# Designing a minibinder for an Alteromonadales toxin

The target is a toxin from Alteromonadales.

Target sequence: MAKYRLSTAADQDFEQLFGYGIDNFGLAQAKSYVDGLIIQFQSIAENPLHYQAVDHIRKGYRRSVYGKHAIYYLVSSDCVDVMRILRAENLKAAFE

Starting binder: QPPRLTVVLFFSGDGESYRVFVVDENGKRFSVRIPRDDLDALRRELRRRYSDEAVEEIIAQVRALLAQ

The two are predicted to dock like this:
Amino acid sequence: MAKYRLSTAADQDFEQLFGYGIDNFGLAQAKSYVDGLIIQFQSIAENPLHYQAVDHIRKGYRRSVYGKHAIYYLVSSDCVDVMRILRAENLKAAFE
Amino acid sequence: QPPRLTVVLFFSGDGESYRVFVVDENGKRFSVRIPRDDLDALRRELRRRYSDEAVEEIIAQVRALLAQ
Repeated sequence: MAKYRLSTAADQDFEQLFGYGIDNFGLAQAKSYVDGLIIQFQSIAENPLHYQAVDHIRKGYRRSVYGKHAIYYLVSSDCVDVMRILRAENLKAAFE
Repeated sequence: QPPRLTVVLFFSGDGESYRVFVVDENGKRFSVRIPRDDLDALRRELRRRYSDEAVEEIIAQVRALLAQ
């Protein structure tokens, strides 16, 4: 099975987005959203070159969009490293 | 009826760890990432926030989820 990992920063992003979902939409909707997000991580791991390269943002990075979030990742030989999971309105701040 | 604590786990994609969320009925939450099969670490973290009774209930829910 293809593998992915979350960096420390992406793990914190994940925690924050789930918390935001609980606060604004309730646990059930937040869980449903995150289940879909996890499926997207798996899709990235299975086809790591499918989604757009974004070297202009950070060299070697690729981006996949799920819902209101952009998933930024790097491809290594045996897995995908998810580096950030960012809401679209926060993209500049996260890379400054 | 007593307040319910809902436990949600999210495994790392490599299966080496998980993030535990403990969510109360009001949506207030605590979370921590724990190496797989290190329930002693999880118990230590939970005891900082919850009663002994709640900690053991959370641990029981985590054990059940890990067995799936």

All structures and binding changes here are computed predictions, not measurements.

## The binder's sheet and the target's helices

Does R29->T in the binder improve binding, or is it a liability? Neither: predicted binding is about the same, and the starting design stays. On the third strand, R29 forms a salt bridge with target D23 and both touches and hydrogen-bonds to target G19. Threonine only grazes target I22. Binder S31 gains contact with target E15, which may offset the loss.

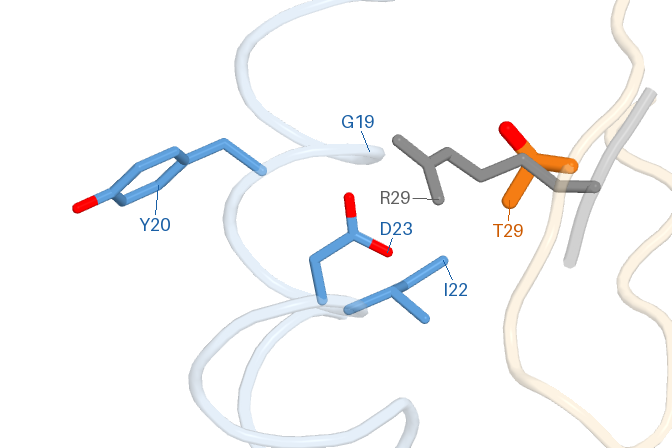
R29->T beside target G19, Y20, I22 and D23, with the old side chain gray, the new one orange and target residues blue. Dashes in these pictures mark polar contacts in a single prediction; a bond that most other predictions lack is treated as absent in the text.

Is F10->K a help, a hindrance or neither? A hindrance, the model predicts. F10, on the first strand, nestles among target F14, F18, K31, V34 and I38. With lysine the binder cannot be placed reliably, probably because a charge is costly in this largely hydrophobic patch.

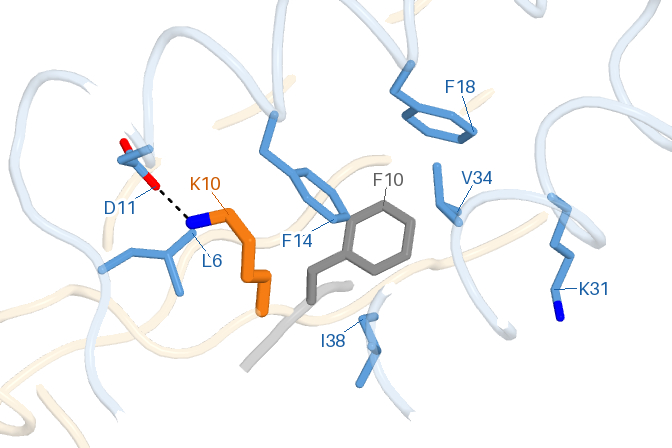
F10->K with target L6, D11, F14, F18, K31, V34 and I38.

Would you call V8->G beneficial, detrimental or neutral? Detrimental to predicted binding. V8, also on the first strand, rests against target K31, while glycine makes no lasting contact. Binder D14 also loses touch with target R5. Glycine removes the packing surface and may loosen the strand.

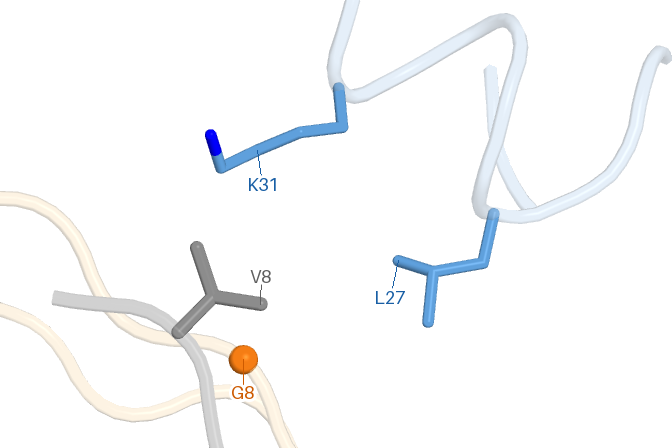
V8->G with target L27 and K31.

How does the F21->E variant bind compared with the best design so far? More weakly, by prediction. On the second strand, the F21 ring lies against target E15 and F18. Glutamate leaves the binding pose uncertain, plausibly because it replaces aromatic packing with a negative charge beside the acidic E15.

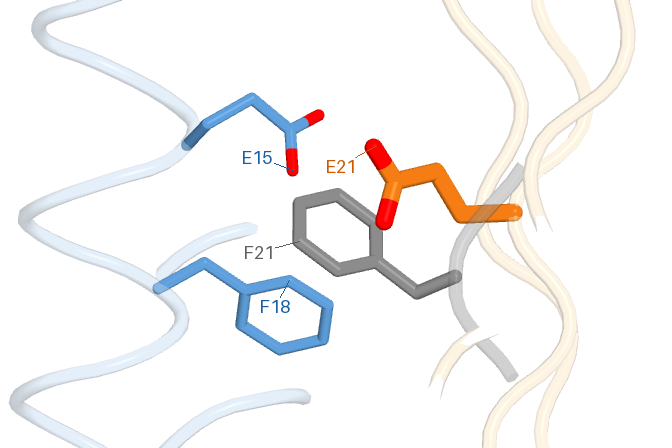
F21->E with target E15 and F18.

## The loop and its flanking strands

Should G13->L be kept or tossed? Tossed, as computed binding worsens. In the loop after the first strand, G13 makes a backbone hydrogen bond with target Y4. Leucine shifts the pose, bonding through the backbone to target R5 and L6 and touching S7 and D81. However, binder D14 loses its bond to target Y4, binder F10 leaves target F18, and binder T6 trades target L27 for K31. The new contacts apparently do not repay the rearrangement.

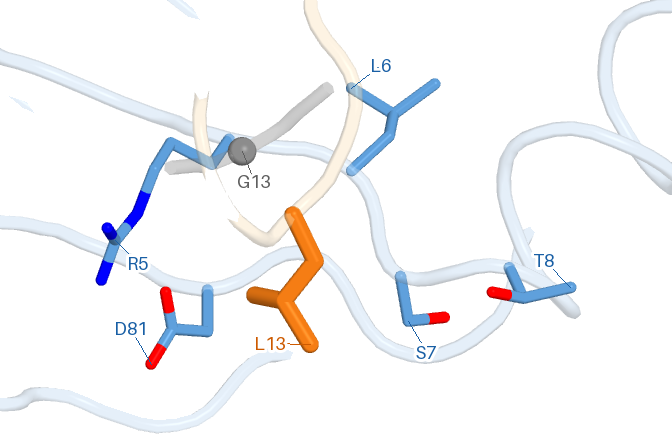
G13->L with target R5, L6, S7, T8 and D81, the old binder overlaid on the new pose.

Is R19->V bad news for binding? Yes, binding is predicted to suffer. R19 reaches from the second strand to form salt bridges with target D11 and E15. Valine is short and uncharged, so it can make neither, and no reliable pose emerges.

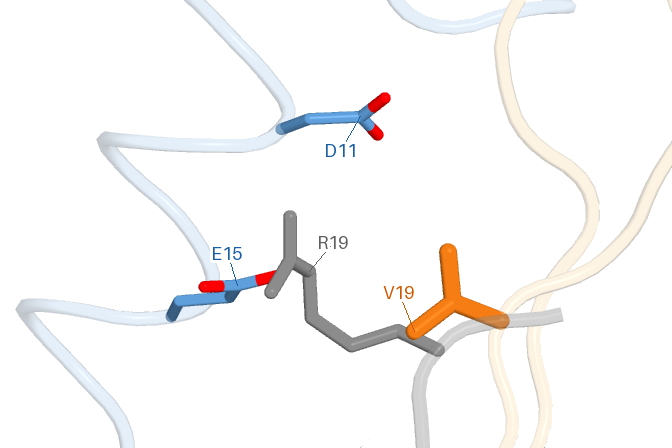
R19->V with target D11 and E15.

Does F10->V improve binding, or is it a liability? It greatly improves predicted binding, and this becomes the best design so far. Valine keeps the ring's contacts with target F14 and I38, gives up F18, K31 and V34, and adds L6. The pose shifts: binder T6 gains target K31, binder V8 gains target V34, and binder F11 meets target Y4. Binder D14 loses its hold on target Y4 and R5, and binder R19 stops lying against target E15. A smaller side chain that is still hydrophobic seems to let the whole strand seat better.

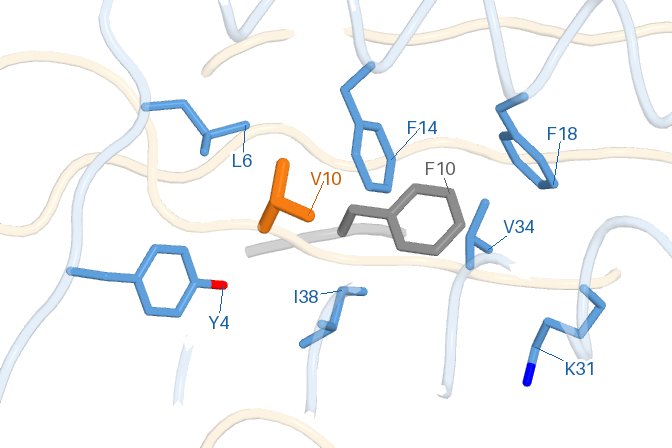
F10->V with target Y4, L6, F14, F18, K31, V34 and I38.

## The rim near target D23 and L27

With V10 in place, is R29->A a help, a hindrance or neither? A major hindrance in the model. Arginine still touches target G19 and pairs with D23, whereas alanine holds nothing steadily. A salt bridge gained between binder R19 and target E15 does not make up for it. Threonine was tolerated here in the starting design, so the shifted pose may depend more on this arginine.

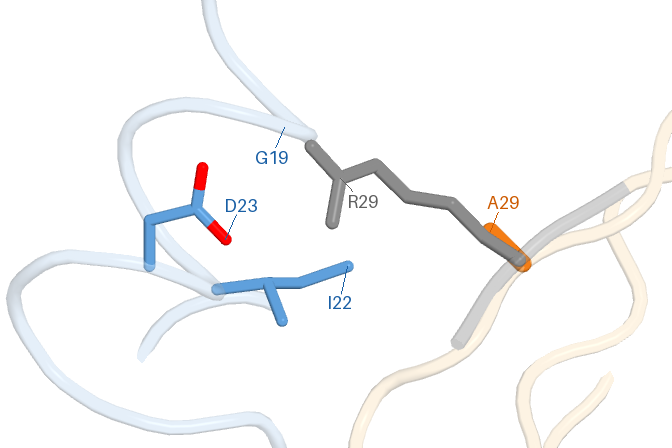
R29->A with target G19, I22 and D23.

Is T6->D beneficial, detrimental or neutral? It is predicted to be detrimental. On the first strand, T6 touches target L27 and K31. Aspartate keeps only K31 and forms no salt bridge with it. Threonine's methyl group likely suits the leucine better than a carboxylate does.

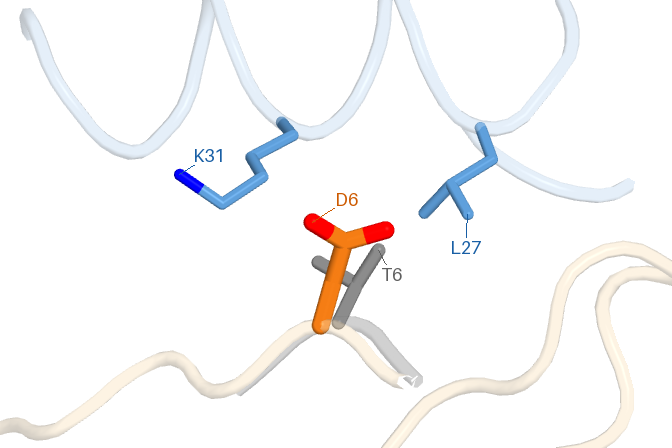
T6->D with target L27 and K31.

How does the R29->K variant compare with the best design so far? It is expected to bind more weakly. Lysine keeps the positive charge but loses the salt bridge to target D23, merely brushing target E15, F18, G19 and I22. Arginine's longer reach and broad guanidinium group appear to matter in this pose.

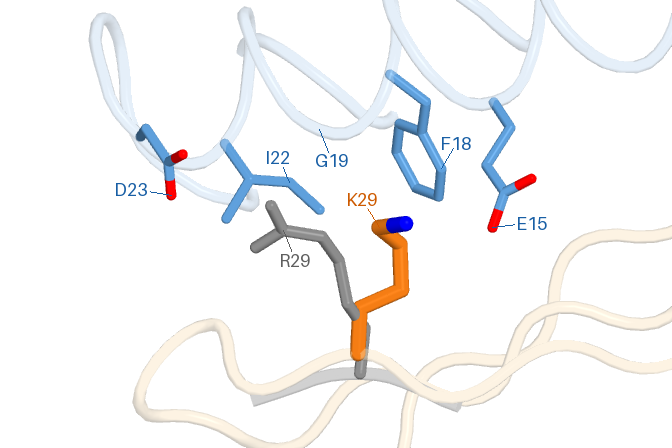
R29->K with target E15, F18, G19, I22 and D23.

## The loop and the first strand

Is G13->M one to keep or to toss? Toss it: predicted binding falls sharply. In the current pose, G13 makes a backbone hydrogen bond with target L6. Methionine loses that bond and only skims target R5. A side chain here may keep the two backbones apart.

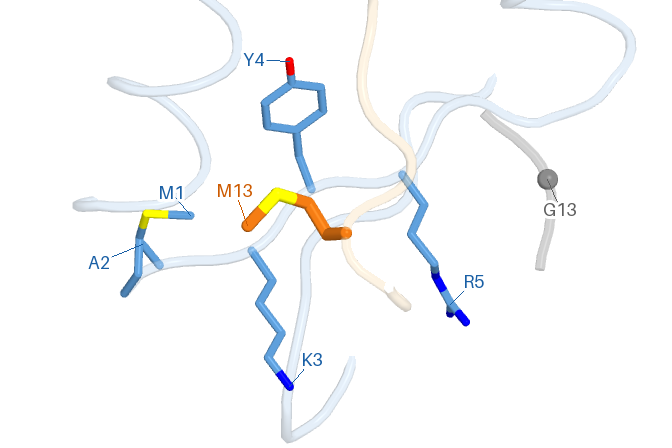
G13->M with target M1, A2, K3, Y4 and R5, the old binder overlaid on the new pose.

Is G13->S bad news for binding? Yes, computed binding suffers badly. Serine touches target L6, but the backbone bonds to L6 from both binder position 13 and binder F11 vanish. Binder T6 also loses target L27 and binder V10 loses target I38, though binder R19 gains a salt bridge to target E15. Since leucine, methionine and even serine all fare worse, the loop probably needs glycine's small size or backbone flexibility.

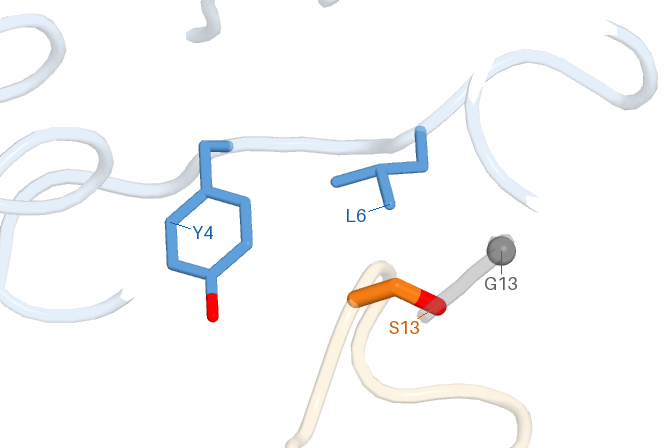
G13->S with target Y4 and L6.

Does V8->T improve binding, or is it a liability? It is a serious liability by prediction. V8 now sits snugly among target F14, F18, K31 and V34, while threonine makes only faint contact with target F18, K31, V34 and I38. The two side chains have nearly the same shape, so the likely cost is a hydroxyl replacing a methyl in greasy surroundings.

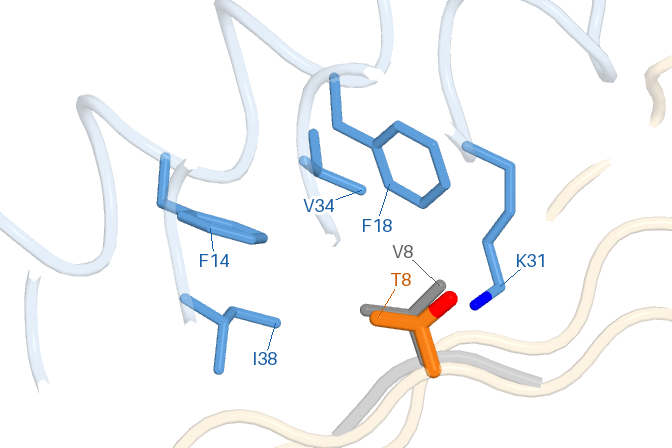
V8->T with target F14, F18, K31, V34 and I38.

## Around the target's charged residues

Is R19->N a help, a hindrance or neither? A large hindrance to modelled binding. Asparagine still touches target D11 but cannot keep arginine's salt bridge to it, and binder V10 loses target L6. Binder R33 picks up a salt bridge to D11, which seems a poor substitute for one from position 19.

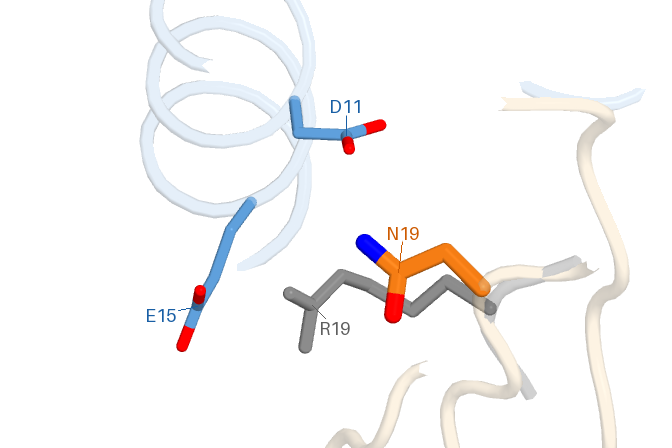
R19->N with target D11 and E15.

Would you call R33->H beneficial, detrimental or neutral? Beneficial in the prediction, and it joins V10 in the best design so far. On the third strand, R33 has no stable partner in this pose, while histidine hydrogen-bonds to target D11. Binder R19 also regains its packing and salt bridge with target E15. The compact ring may serve D11 without crowding R19 with a second long, positive side chain.

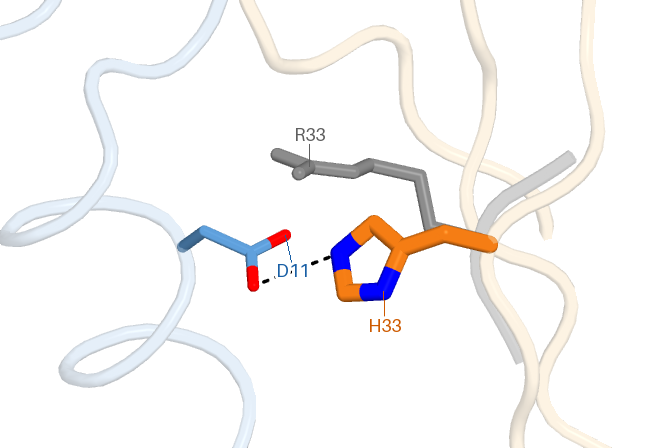
R33->H with target D11.

With H33 present, how does the T6->D variant compare with the best design so far? It is predicted to bind far more weakly. Aspartate again keeps target K31 and loses L27, and this time binder F11 also loses a backbone hydrogen bond to target Y4. The disturbance seems to travel along the first strand.

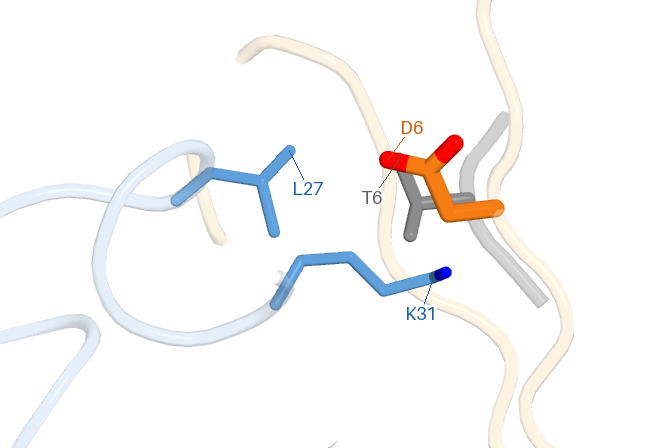
T6->D with target L27 and K31.

Should R29->K be kept or tossed in this design? Tossed, since expected binding worsens. Lysine settles against target I22 in place of arginine's contact with G19 and salt bridge to D23. Binder R19 loses its salt bridge to target E15 too. Once more, charge alone does not appear to be enough.

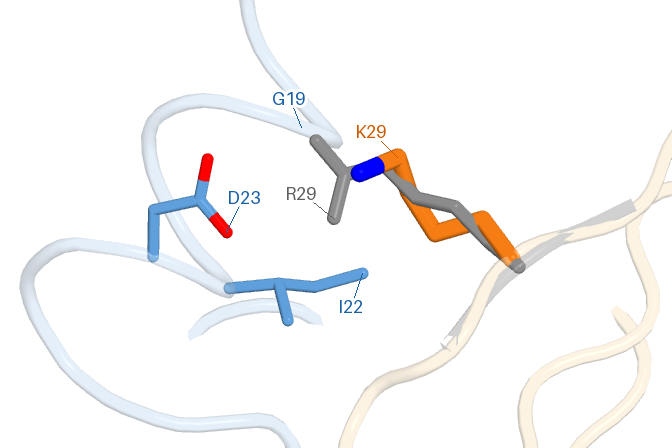
R29->K with target G19, I22 and D23.

Is R19->L bad news for binding? Yes, predicted binding drops steeply. Arginine lies against target D11 and E15 and forms salt bridges with both. Leucine retains only a touch on D11, and binder V10 loses target L6. Together with valine and asparagine, this suggests that the acidic pair needs a long, positive partner.

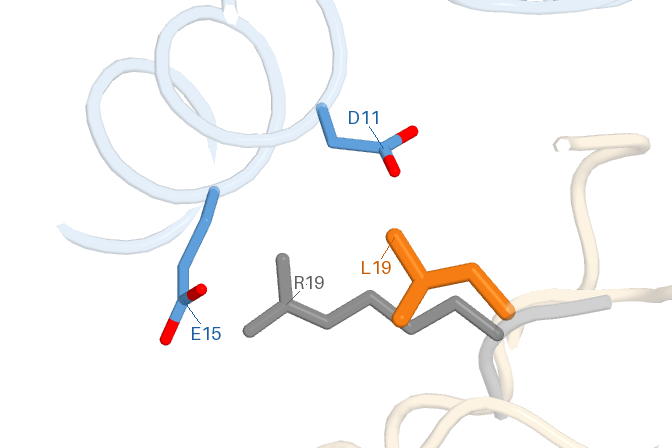
R19->L with target D11 and E15.

## What the target wants

The best design overall carries F10->V and R33->H. It is predicted to bind far better than the starting design, and its interface is modelled with confidence.

Final binder: QPPRLTVVLVFSGDGESYRVFVVDENGKRFSVHIPRDDLDALRRELRRRYSDEAVEEIIAQVRALLAQ

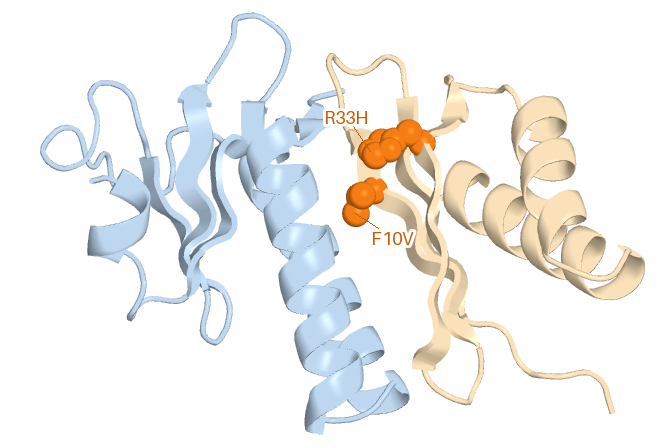
The whole final complex, with the target pale blue, the binder pale orange and the side chains that differ from the start as orange spheres.

The predictions favor a hydrophobic center. Binder V8 and V10 together cover target L6, F14, F18, K31, V34 and I38, and at position 10 compact valine does much better than phenylalanine. Beside them, binder F21 lays its ring against target F14, E15 and F18, while binder T6 reaches target L27 and K31.

At the target's strand, they favor glycine at binder position 13, which joins binder F11 in making backbone bonds to target L6. For the target's acidic residues, they favor binder R19 facing D11 and E15, binder H33 bonding to D11, and, in the final pose, binder R29 facing D23.

The changes to avoid, on these predictions, are a charge at binder positions 10 or 21, aspartate at 6, glycine or a polar group at 8, a side chain at 13, an uncharged residue at 19, and alanine or even lysine at 29.